The target is an ABM domain-containing protein: MTLKLIAEDFIQPEHLNAVLPLYQELVEKTRSESGCIAYDLYHDHKQKGHFVFIEEWMSREALDLHVQSEHFQRLVPLIDQYQIQAGRFTHLHRFEVLLSNKE

The starting design is a 78-residue minibinder: DPLTRLYGYGRRLLQIYGNFAEQLSPEVWREFPEIADRFRRELGAALRRGDAAGARRAIEEFPREARELLERAWEALQ

This is the structural model for those sequences.
């Protein structure tokens, strides 16, 4: 069973120029991980600096490998110094599929 | 600074595994603080000594211990 999660960051708006290249590299390298099914970054149109990752991983082990990766260990702490508040992680395994077009 | 990055990474590990544990079950939430406190102490001691290798060892060990706890909680949800 794949893992689906939503990760949210809250970045100081005055530092977006410094953070965006770090996000770009993070997304690029994360998508190259063999266990990464999806890794998409969105910016909230109504709240500057609110970023949302929509992620899907092949397994719990795949997510653990991601968190331990060189690019995570290097890039995430650099991004975190610009956080306004602690980020948020929501594992969708808490939710049952209500409506889906998958067979 | 390598030690500053190891500190930042350690803080993020606590957040990720703590959020994951909190979302699974109350049993996991009760046991997790002891694992997290040990990690904080070991990482902190290594960082105070300037011991990057010790810090990396603590960072490698914490996910293993957290995983064992989380796997029990995950099985309880099946």
């Amino acid at each position: 069973m794949t893992l689906k999660l939503i990760a949210e960051d809250f970045i100081q708006p005055e530092h977006l120029n410094a953070v965006l290249p770090l996000y770009q590299e993070l997304v690029e390298k994360t998508r190259s991980e063999s266990g990464c099914i999806a890794y998409d970054l969105y910016h909230d149109h109504k709240q500057k600096g609110h970023f949302v990752f929509i992620e899907e991983w092949m397994s719990r082990e795949a997510l653990d490998l991601h968190v331990q990766s060189e690019h995570f260990q290097r890039l995430v702490p650099l991004i975190d110094q610009y956080q306004i508040q602690a980020g948020r992680f929501t594992h969708l395994h808490r939710f049952e599929v209500l409506l889906s077009n998958k067979e | 600074d390598p030690l500053t990055r190891l500190y930042g990474y350690g803080r993020r590990l606590l957040q990720i595994y703590g959020n994951f544990a909190e979302q699974l079950s109350p049993e996991v939430w009760r046991e997790f603080p002891e694992i997290a406190d040990r990690f904080r102490r070991e990482l902190g001691a290594a960082l105070r000594r300037g011991d990057a290798a010790g810090a990396r060892r603590a960072i490698e060990e914490f996910p293993r211990e957290a995983r064992e706890l989380l796997e029990r909680a995950w099985e309880a949800l099946q």

Nothing here is measured in an experiment; structures and binding effects alike are computational predictions.

If we swap in R67S/E71N, is the binder predicted to hold the target any differently? Yes, it holds on better, and this becomes the running best. On binder helix 3, S67 replaces arginine's salt bridge to target D64 with a hydrogen bond, while N71 hydrogen-bonds to target R60, which glutamate only grazed. Short polar side chains may fit this patch better, though neither substitution is tested alone.

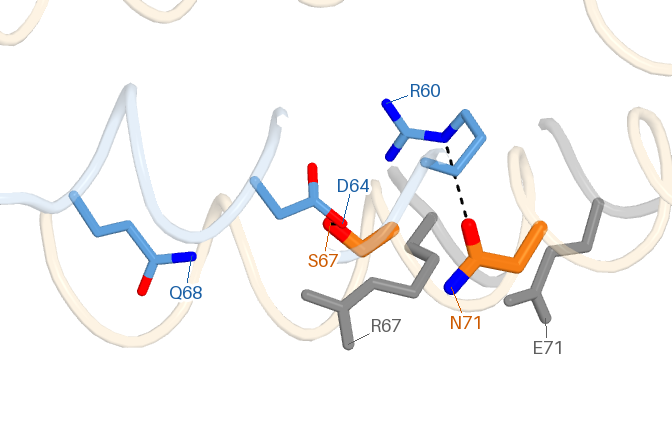
R67S/E71N beside target R60, D64 and Q68, with old side chains gray, new ones orange and target residues blue. Here and below, any dashes link polar atoms that lie close in one sampled model; some don't hold up in repeat predictions, and the text doesn't count them.

Would you expect R12Y/L24Q to improve or spoil binding? It is predicted to spoil it badly, so we keep the running best. On binder helix 1, R12 forms salt bridges with target D9 and D80 and lies against F72, V76 and F89, while binder L24 touches target H93. The variant cannot be placed reliably, but losing the positive charge beside those acids is a plausible cause.

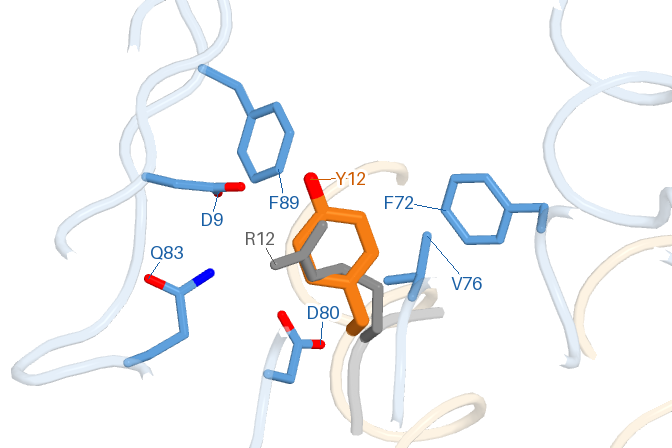
R12Y, laid onto the earlier design's pose, among target D9, F72, D80 and F89.

Is Q15G/G54A neutral as far as binding goes? No, it is predicted to be detrimental, and we leave it behind. Glycine in helix 1 gives up Q15's hydrogen bond to the target G87 backbone and its packing against target F89, and may also loosen the helix. Position 54, in helix 3, makes no lasting target contact either way.

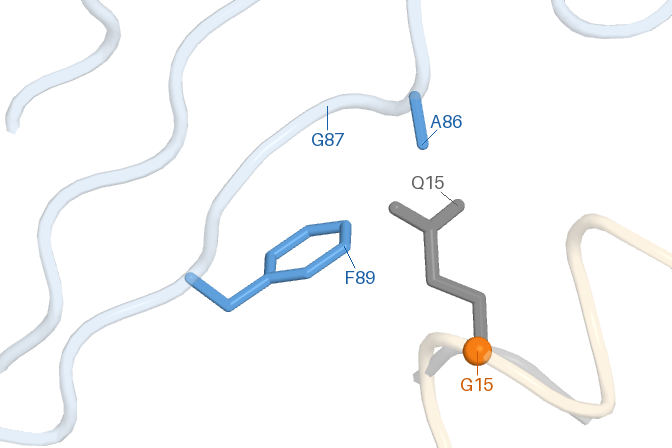
Q15G beside target A86, G87 and F89.

Does Y9K/N19V reduce predicted affinity? Yes, sharply, and the running best stands. In helix 1, Y9 hydrogen-bonds to the target V67 backbone and rests against target F72 and Q73, while N19 touches target F89. The variant has no dependable pose; presumably a flexible, charged lysine is a poor replacement for the ring and its hydroxyl.

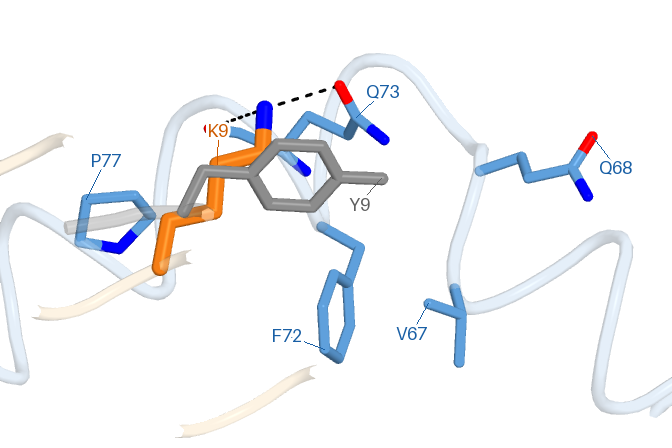
Y9K beside target V67, F72 and Q73.

Would we regret ordering N19Q/F20E? No, predicted binding improves greatly, and both helix 1 substitutions join the running best. The longer Q19 still touches target F89 and now hydrogen-bonds to the backbone of G87 and F89. Binder F20 lay against target L3, R60, H91 and H93; E20 keeps H91 and forms a salt bridge with R60. Matching polar partners seems to outweigh the lost packing, though the credit belongs to the pair.

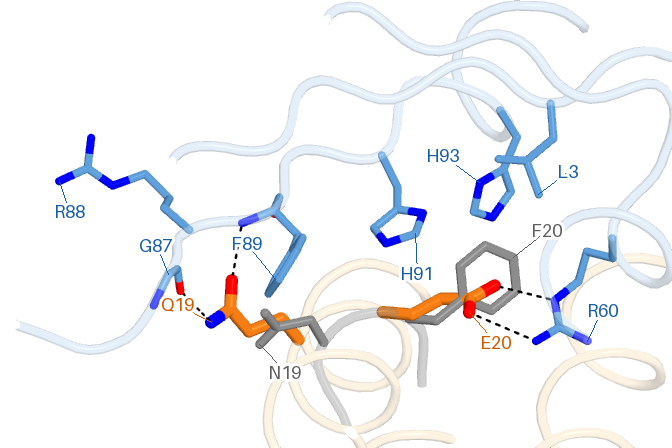
N19Q/F20E among target R60, G87, F89 and H91.

With Y9H/E20D swapped in, does the modelled grip change? Yes, it weakens greatly, so neither is kept. Binder H9 still touches target F72 and Q73 but lacks tyrosine's hydrogen bond to the V67 backbone. Binder D20 retains the salt bridge to target R60 and adds a hydrogen bond to H91, so suspicion falls more on histidine's shorter reach.

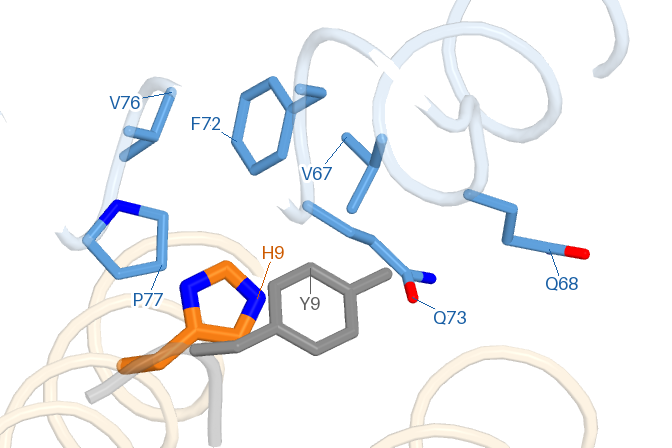
Y9H beside target V67, F72 and Q73.

Can you tell whether R5K/E20Q tends to help or harm binding? The prediction is severe harm, and we drop it. Binder R5, early in helix 1, touches target P77, while E20 pairs with target R60. No trustworthy pose emerges for the variant, but neutral glutamine cannot form that salt bridge, which may contribute.

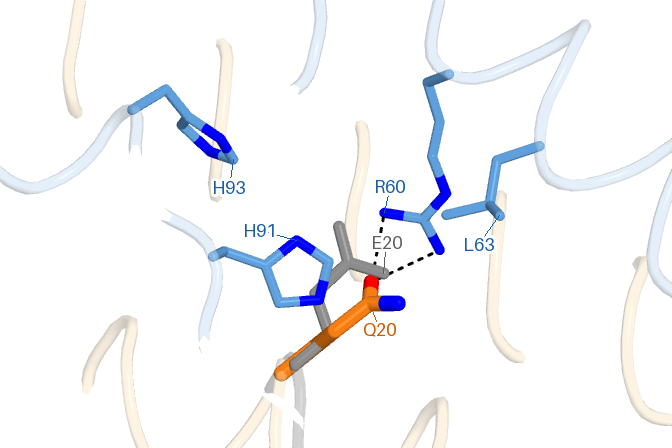
E20Q near target R60, H91 and H93.

Is Q23W/W74Q a neutral change? No, predicted binding is far worse, and the running best stays. In helix 1, Q23 hydrogen-bonds to the backbone of target F89 and H91; tryptophan instead leans on H93 and R94. In helix 3, Q74 keeps W74's contact with target H93 and adds a hydrogen bond to R60. That apparently cannot repay the loss of the backbone bonds, the large ring at 74, or both.

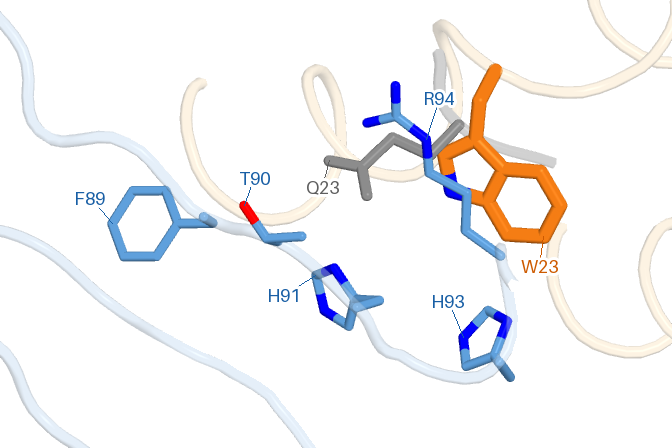
Q23W beside target F89, H91, H93 and R94.

Does L13I/Y17Q lower the computed affinity? Yes, by a lot, so we set it aside. In helix 1, L13 only brushes target V67, while Y17 hydrogen-bonds to target D64. The variant's placement is uncertain. Glutamine may fall short of that acid, and branching close to the backbone may make isoleucine awkward in the helix.

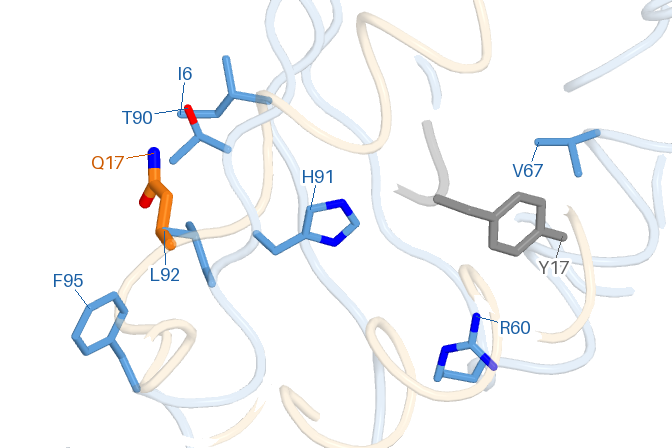
Y17Q, laid onto the earlier design's pose, with target R60, V67 and H91.

Is P2E/Q19S an order we would regret? Not really; predicted binding is about the same, and the running best is unchanged. Binder position 2, at the start of helix 1, has no stable target contact in either form. S19 loses the bond to target G87 but preserves the packing and backbone bond with F89, suggesting that these matter more.

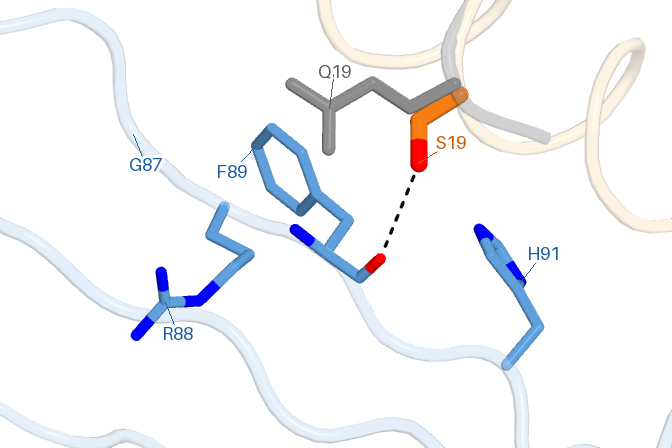
Q19S beside target G87 and F89.

If we try R12W/E20R, is the binder expected to hold on differently? Yes, far more weakly, and neither substitution stays. There is no reliable pose to inspect, but the charges suggest a reason. Tryptophan cannot replace the salt bridges to target D9 and D80, and binder R20 would put a positive charge where glutamate paired with target R60.

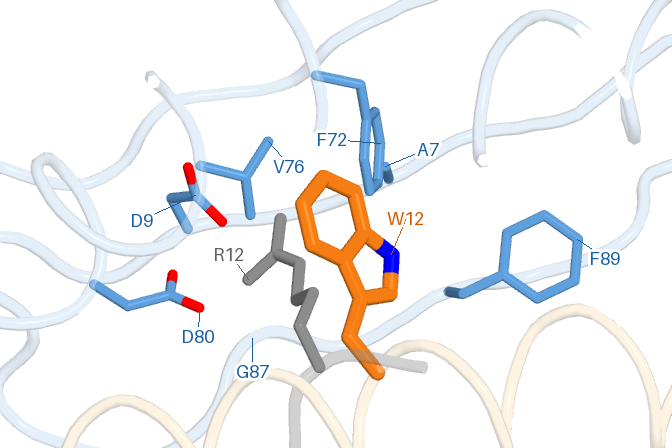
R12W among target D9, F72, D80 and F89.

Would you say R5W/Y9W improves binding or spoils it? It spoils predicted binding severely and is discarded. Binder W5 keeps the contact with target P77 and adds packing and a backbone hydrogen bond at Q73. Binder W9 touches target F72, Q73 and P77 but loses the V67 backbone bond, and binder R12 loses contact with target F72. As with histidine, a ring alone at position 9 seems insufficient.

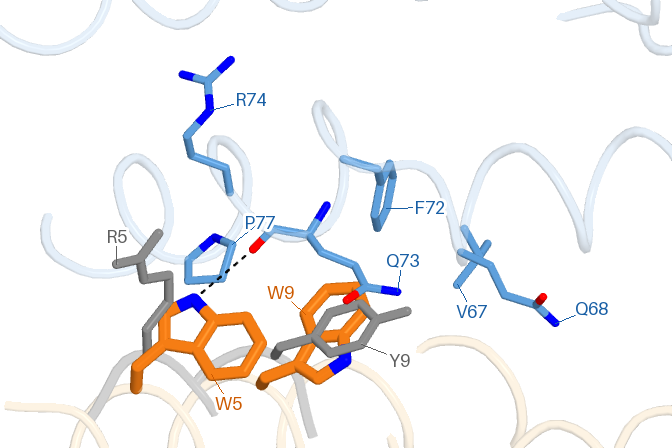
R5W/Y9W beside target V67, F72, Q73 and P77.

Is S67Q/N71Q neutral for binding? No, it is predicted to be strongly detrimental, so S67 and N71 remain. They hydrogen-bond to target D64 and R60, respectively. Glutamine could do that too, so its extra length may be the trouble, though the variant yields no convincing pose to check.

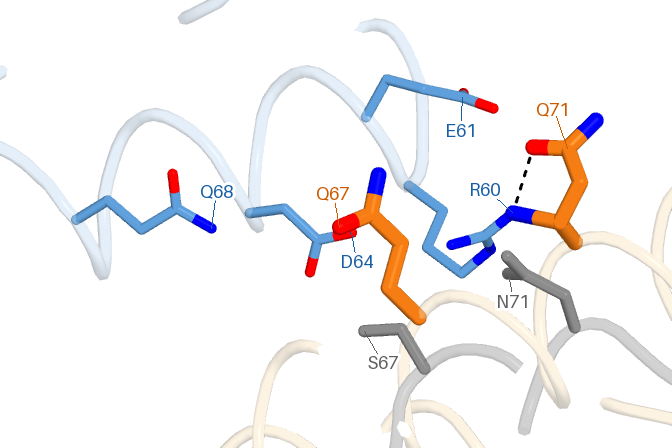
S67Q/N71Q near target R60, D64 and Q68.

Does Q15E/P63T reduce the expected affinity? No, it raises it, giving a new running best. Q15 by now touches only target A86; E15 keeps that contact and restores the hydrogen bond to the G87 backbone. In helix 3, T63 touches target Q68 just as proline did. The added bond may help, as may removing proline from a helix; this round cannot separate them.

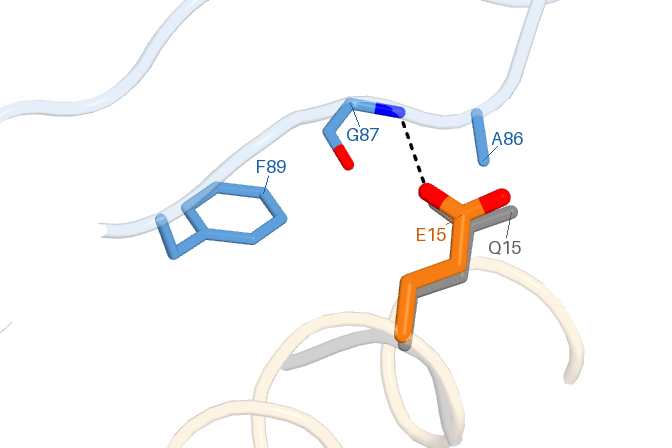
Q15E beside target A86, G87 and F89.

Would ordering S67H/L70Y be cause for regret? Probably; predicted binding gets worse, so we pass. Binder H67 still hydrogen-bonds to target D64 and also presses against it, but Y70, in the same helix, scarcely meets target R60, where leucine packed. Binder R5, L13 and E15 lose contacts with target P77, V67 and G87, respectively, suggesting that the added bulk shifts the binder.

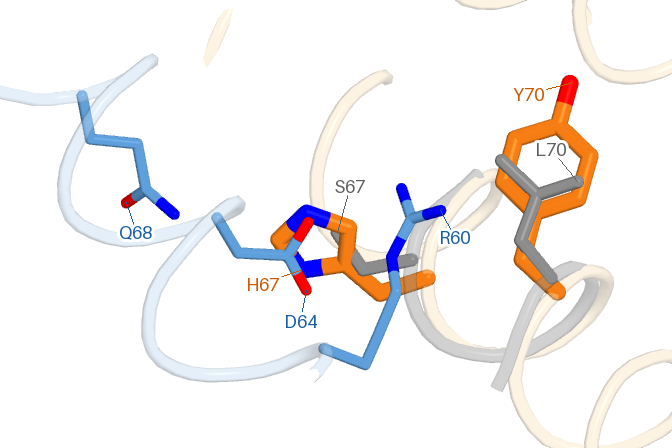
S67H/L70Y near target R60, D64 and Q68.

If we put in E15Q/S67K, does the predicted hold change? Yes, it loosens, and the running best stands. Binder Q15 still touches target A86 but loses the G87 backbone bond. Binder K67 rests against target D64 without serine's hydrogen bond, so an opposite charge nearby does not guarantee a salt bridge. Either lost bond could matter.

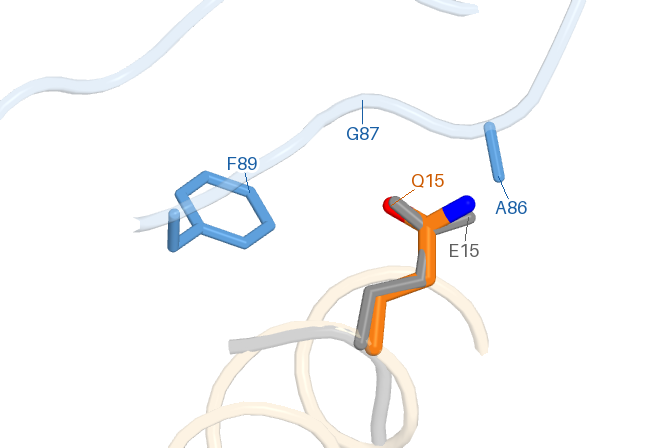
E15Q beside target A86, G87 and F89.

Do you suppose L24N/L77Y tends to improve or spoil binding? It is predicted to spoil it and is not kept. Both leucines, in helices 1 and 3, lie against target H93. Binder N24 hardly reaches it, and Y77 meets target R94 instead. Binder Q23 trades packing for a backbone hydrogen bond to target R94, and binder N71 loses its bond to target R60. Uncovering that histidine is a plausible cost.

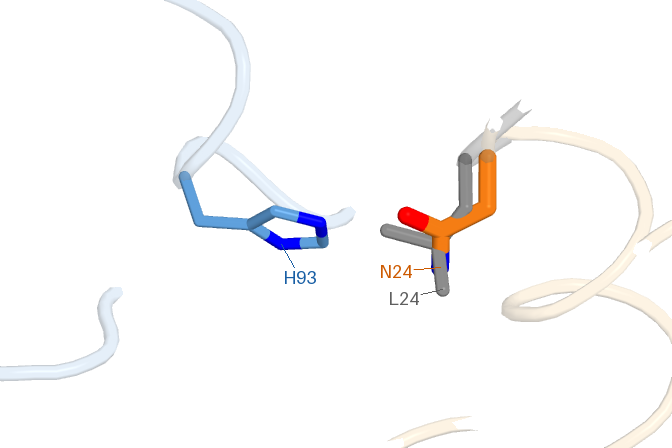
L24N beside target H93.

The best design overall carries Q15E/N19Q/F20E/P63T/R67S/E71N, has a confidently modelled interface and is predicted to bind far better than the start: DPLTRLYGYGRRLLEIYGQEAEQLSPEVWREFPEIADRFRRELGAALRRGDAAGARRAIEEFTREASELLNRAWEALQ

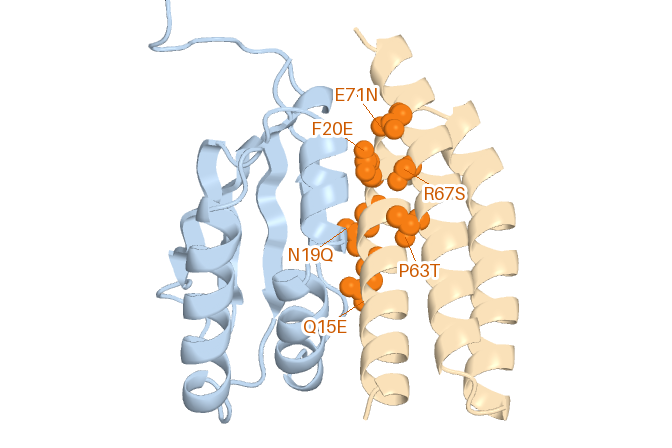
The whole final complex, with the target pale blue, the binder pale orange and side chains that differ from the start as orange spheres.

So what does this target want from a binder? Since substitutions come in pairs, preferences at single positions are inferences. On binder helix 1, the predictions favor tyrosine at 9 for the target V67 backbone, arginine at 12 for target D9 and D80, tyrosine at 17 for target D64, and glutamate at 20 for target R60. They also favor hydrogen-bonding side chains along the target backbone from G87 to H91: glutamate at 15, glutamine or serine at 19, and glutamine at 23.

On binder helix 3, they favor threonine at 63, short polar residues at 67 and 71 facing target D64 and R60, and leucine at 70. Binder W74 and L77 join L24 in giving target H93 a hydrophobic cover. The predictions argue against removing the charges at 12 and 20, replacing tyrosine at 9 even with another ring, and adding bulk at 23, 67, 70 or 71.